Engineer: The target is a helix-turn-helix transcriptional regulator from Bifidobacterium: MKTKLAELRRRTGMSQNELSHATGIRQSRISEFETGRIPTANMTLKTAVCLAKALNAHAEDLLD

The starting binder is a nanobody: QLQLVESGGGLVQPGGSLRLSCEASGFTVSPTNMGWYRQAPGKQRELVAFIFAEFPDVYADSVKGRFTISRDNAKNTVYLQMNSLRPEDTAIYYCAALIRIRGETNFYWGKGTPVTVSS

Where does it sit?

Analyst: On a mostly helical surface. Its CDR2 covers the target around Ala22 and Ala54, CDR1 reaches the Lys53 backbone, CDR3 runs past Arg11 and Asn56, and framework residues meet Thr12 through Met14. Numbering is sequential along each chain, not an antibody scheme. All structures and outcomes here are computed predictions, not experimental measurements.

Engineer: Each round is compared with the reference, the best design so far. What about P31T, at a CDR1 proline with no lasting target contact?

Analyst: Predicted affinity is higher, and this becomes the reference. Thr31 makes no lasting contact either, though binder Val58 now rests against target Met14. Any benefit is probably indirect, perhaps through loop shape.

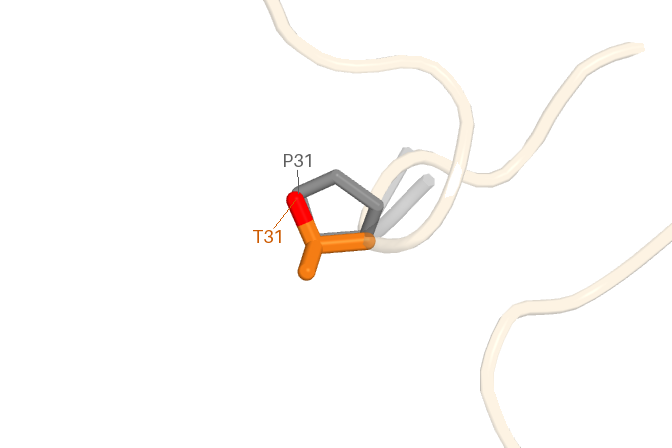
P31T, with the old side chain gray and the new one orange; target residues, blue in close-ups, are too distant to appear here. Only one of the repeated predictions is pictured each time, with dashes for its possible hydrogen bonds; the text counts only contacts that most of the models share.

Engineer: In CDR2, Glu54 lies against target Lys53 and forms a salt bridge with it. How does E54F fare?

Analyst: The prediction is about level, so Glu54 stays. Phe54 finds no regular partner, which suggests the salt bridge is dispensable.

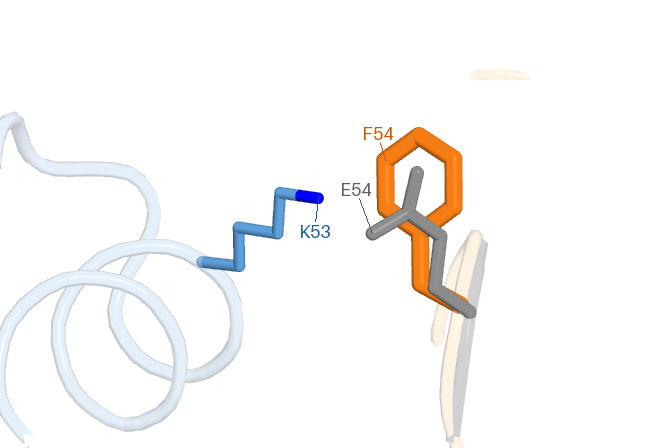
E54F beside target Lys53.

Engineer: And L98E? That CDR3 leucine touches target Leu55 and Asn56, and its backbone hydrogen-bonds to Asn56.

Analyst: The modelled interaction gets weaker. The nanobody adopts a different pose, with Glu98 forming salt bridges to target Arg9 and Arg10. These apparently cannot make up for leaving the original arrangement.

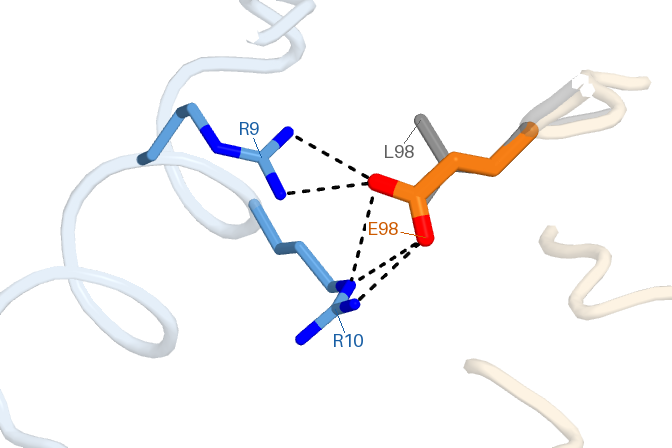
L98E with target Arg9 and Arg10, the old binder overlaid on the new pose.

Engineer: Phe55 in CDR2 nestles among target Ala22, Thr23, Cys50, Lys53 and Ala54. What does F55K do?

Analyst: It brings a large predicted loss, and the nanobody can no longer be placed reliably. This mostly nonpolar patch probably suits a ring much better than a positive charge beside target Lys53.

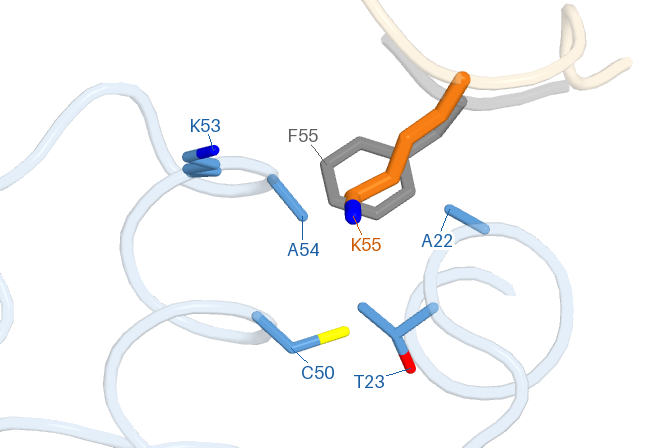
F55K among target Ala22, Thr23, Cys50, Lys53 and Ala54.

Engineer: What of F107Y, where the CDR3 phenylalanine leans on target Arg11 and Thr12?

Analyst: Predicted affinity hardly moves, and the reference stands. Tyr107 keeps those contacts and adds a hydrogen bond to the Thr12 backbone, which may only repay the cost of taking its hydroxyl out of water.

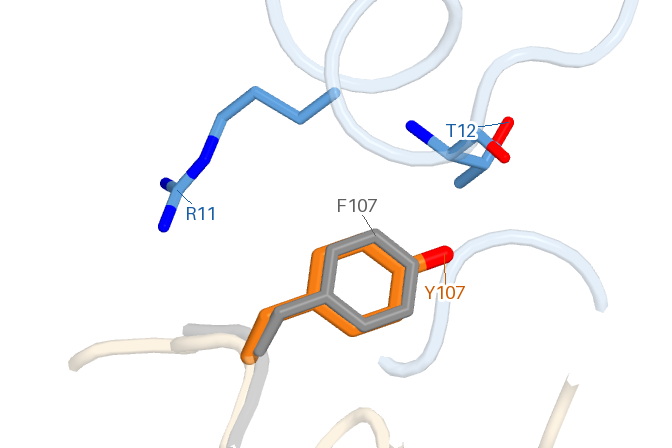
F107Y next to target Arg11 and Thr12.

Engineer: Asn33 in CDR1 hydrogen-bonds to the backbone of target Lys53 and Ala54. What happens with N33L?

Analyst: It comes out behind in the prediction. Leu33 only grazes target Ala54 and Asn56. Binder Phe50 picks up target Met14, while binder Thr105 loses its packing against Asn56. The likely cost is that a leucine side chain cannot donate hydrogen bonds.

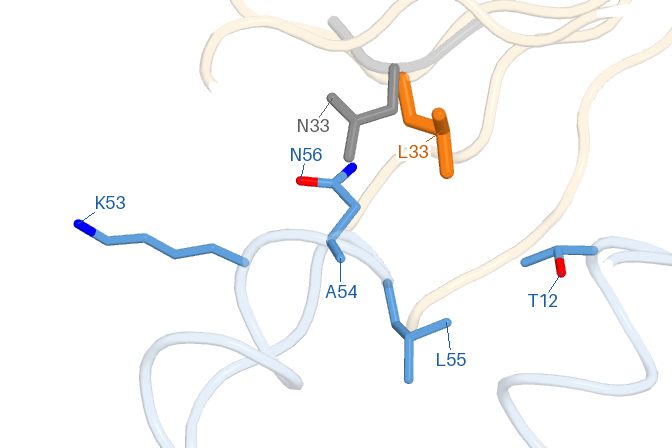
N33L with target Thr12 and Lys53 through Asn56.

Engineer: Ile99 in CDR3 just brushes target Asn56. How about I99F?

Analyst: That is a predicted gain, so the reference now carries P31T and I99F. Phe99 still only brushes Asn56. Binder Arg100 gains packing on that residue as Thr105 loses it, binder Leu98 leaves target Leu55, and binder Asn33 drops its bond to target Ala54. These shifts don't explain the gain.

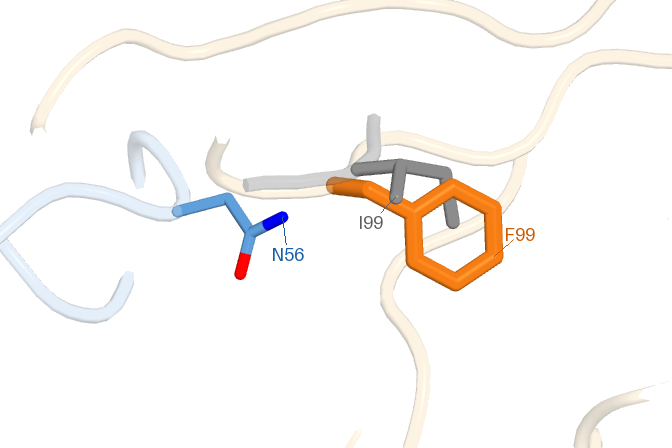
I99F near target Asn56.

Engineer: And T28A, at a CDR1 threonine with no persistent target contact?

Analyst: The modelled interaction is essentially unchanged, and Thr28 stays. Alanine doesn't engage the target either, as fits a position outside the interface.

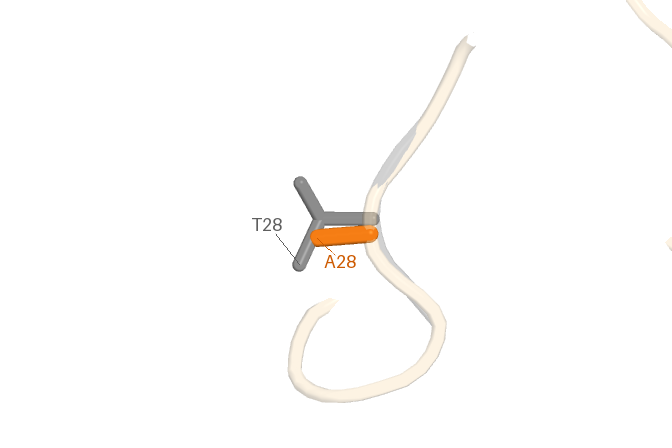
T28A, with no target residue near enough to draw.

Engineer: Glu104 in CDR3 skims target Arg11 and Asn56. What comes of E104L?

Analyst: A near tie in the prediction, so the glutamate is kept. Leu104 has no steady partner, and there was probably little to lose.

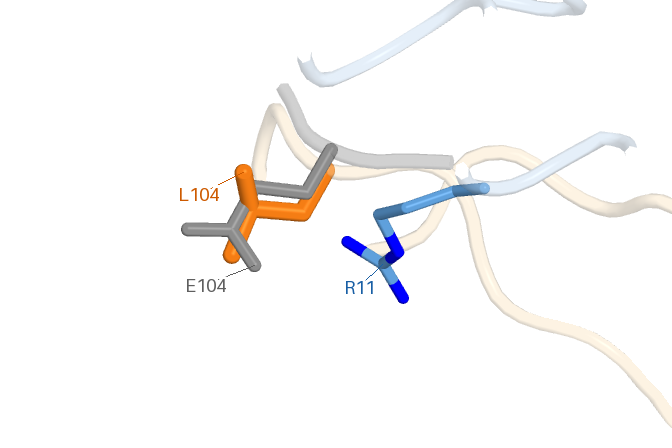
E104L beside target Arg11.

Engineer: Pro56 in CDR2 sits against target Ala22. How does P56S compare?

Analyst: Predicted affinity is about the same, leaving the reference in place. The Ser56 backbone hydrogen-bonds to that of Ala22, while binder Tyr37 loses its packing on target Thr12. The changes may cancel.

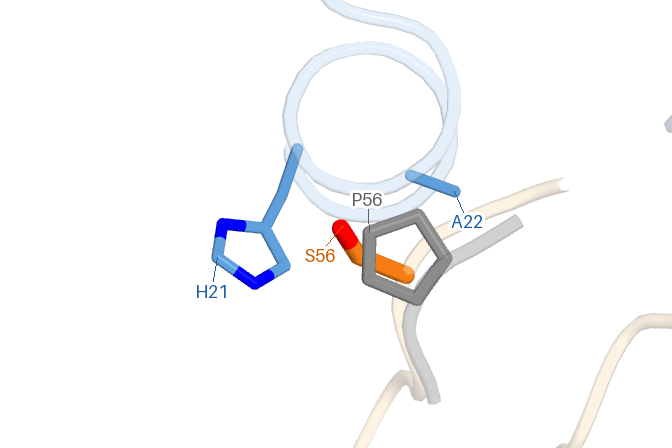
P56S with target His21 and Ala22.

Engineer: Binder Leu98 now touches target Thr12 and Asn56, still with its backbone bond to Asn56. What about L98K?

Analyst: Predicted affinity is far lower. Yet Lys98 retains those contacts and adds a hydrogen bond to the backbone of target Leu55, so contacts alone don't account for it. Partly burying a charge near target Arg11 is a plausible penalty.

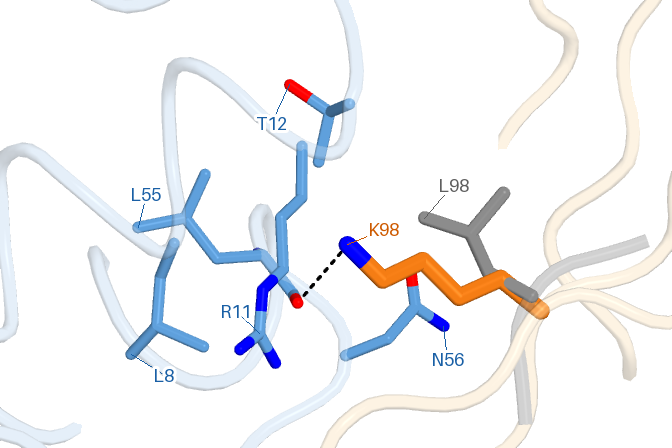
L98K among target Leu8, Arg11, Thr12, Leu55 and Asn56.

Engineer: Tyr59 in CDR2 only just reaches target Glu18. What does Y59R give?

Analyst: No real predicted change, so Tyr59 remains. Arg59 is just as marginal against Glu18. Opposite charges presumably add little without forming a steady salt bridge.

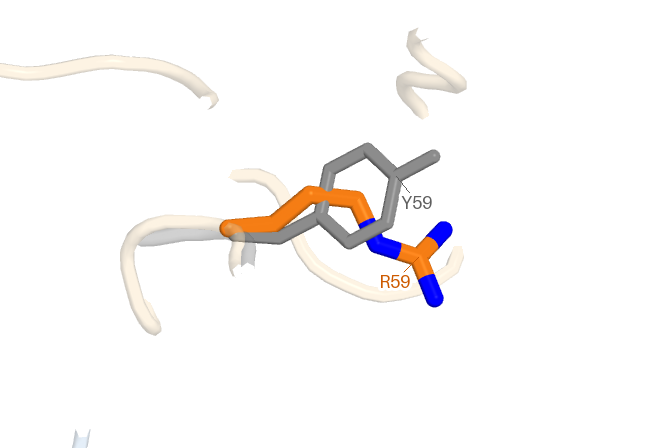
Y59R, with no target residue close enough to show.

Engineer: And L98V, replacing the same binder leucine against target Thr12 and Asn56?

Analyst: It comes out roughly even in the prediction and is not carried forward. Val98 packs against Asn56 without the Thr12 contact or the backbone bond. Given glutamate and lysine, staying nonpolar seems to matter more here than any particular contact.

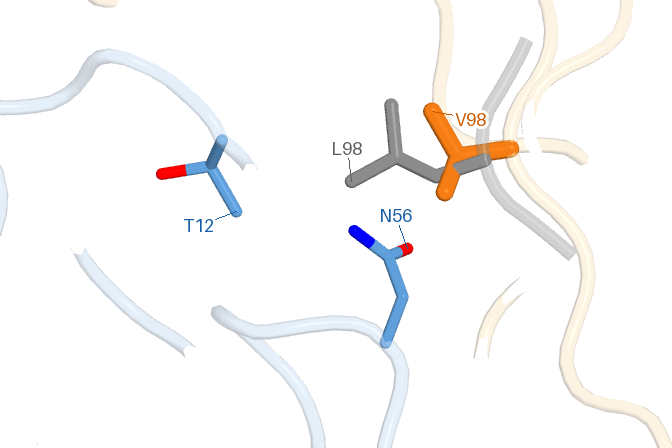
L98V with target Thr12 and Asn56.

Engineer: Binder Glu54 still has its salt bridge to target Lys53. How does E54W do?

Analyst: It is a predicted loss. Trp54 makes only glancing contact with Lys53, and packing on target Asn56 passes from binder Arg100 to Thr105. Since phenylalanine gives up the salt bridge without penalty, tryptophan's bulk is the likelier cause.

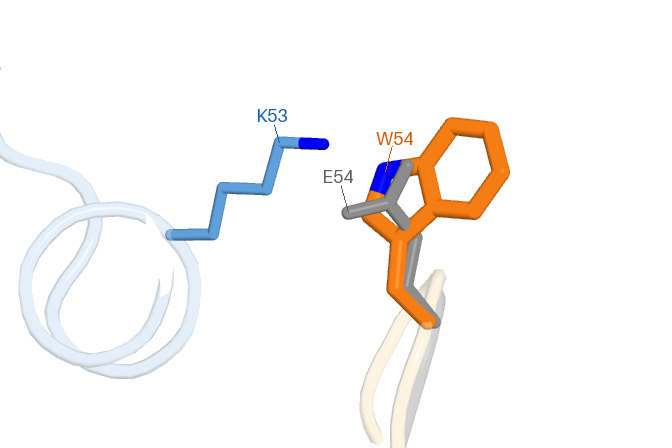
E54W beside target Lys53.

Engineer: Binder Asn33 now hydrogen-bonds to the backbone of target Lys53. What follows from N33W?

Analyst: The modelled interaction gets much weaker. Trp33 contacts target Thr12 and Asn56 and bonds to the Ala54 backbone. However, binder Phe52 leaves target Met14, Ala22 and Ala54 for Asn56, binder Phe50 meets Met14, and binder Asp61 approaches the like-charged target Glu18. The large ring seems to make its contacts at its neighbours' expense.

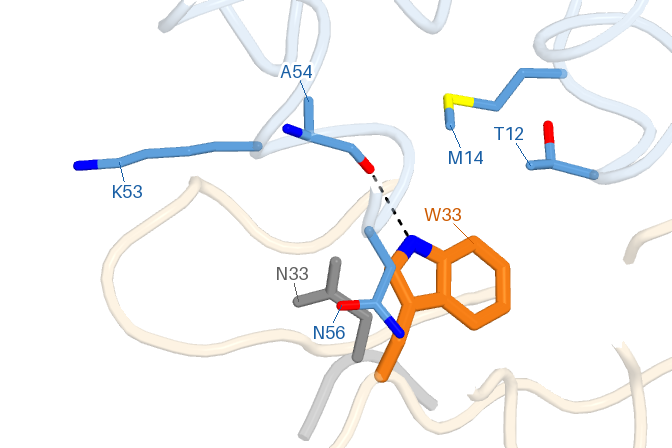
N33W among target Thr12, Met14, Lys53, Ala54 and Asn56.

Engineer: In the reference, Phe52 of CDR2 spans target Met14, Ala22 and Ala54. What about F52I?

Analyst: It falls far behind in the prediction, with no dependable placement of the binder. Isoleucine is also hydrophobic, so the ring's reach and flat shape probably matter.

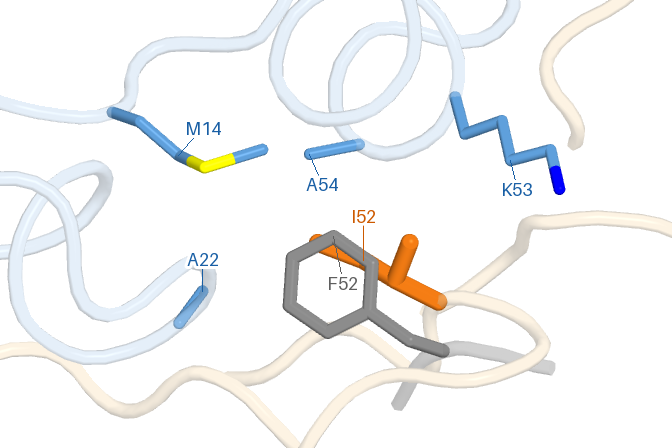
F52I with target Met14, Ala22, Lys53 and Ala54.

Engineer: Binder Phe107 currently rests on target Arg11. How does F107L fare?

Analyst: Predicted affinity is far higher, making this the reference. Leu107 lies against target Thr12, and binder Glu104 forms a salt bridge with Arg11. Binder Val58 also reaches target His21, and binder Thr105 replaces Arg100 against target Asn56. The smaller side chain may let CDR3 settle in a way that neither aromatic ring allows.

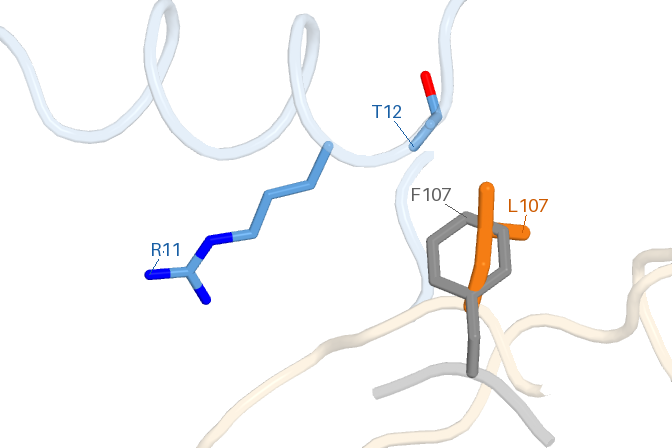
F107L next to target Arg11 and Thr12.

Engineer: Which design is best overall?

Analyst: The one with the mutations P31T, I99F and F107L, which comes out far ahead of the start in the prediction and has a confidently modelled interface: QLQLVESGGGLVQPGGSLRLSCEASGFTVSTTNMGWYRQAPGKQRELVAFIFAEFPDVYADSVKGRFTISRDNAKNTVYLQMNSLRPEDTAIYYCAALFRIRGETNLYWGKGTPVTVSS

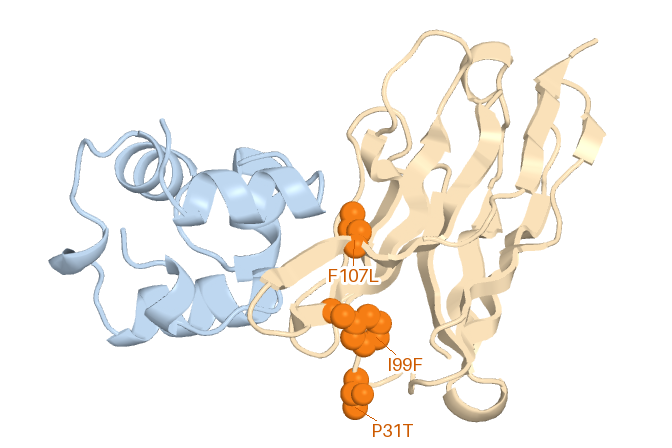
The whole final complex, with the target pale blue, the binder pale orange and side chains that differ from the start as orange spheres.

Engineer: So what does this target want from a binder?

Analyst: The predictions favor phenylalanines at binder positions 52 and 55, covering the patch around target Ala22 and Ala54. They favor a small hydrogen-bond donor, asparagine, at binder position 33 to meet the target backbone. In CDR3 they prefer a nonpolar leucine or valine at 98, and leucine over an aromatic ring at 107, with Glu104 then pairing with target Arg11. Binder Thr31 and Phe99 are favored too, though their own contacts don't show why.

On the binder, the predictions argue against either charge at 98, lysine at 55, isoleucine at 52, leucine or tryptophan at 33, and tryptophan at 54. An added hydrogen bond or salt bridge does not by itself assure a predicted gain, so the nonpolar fit is the first thing to preserve.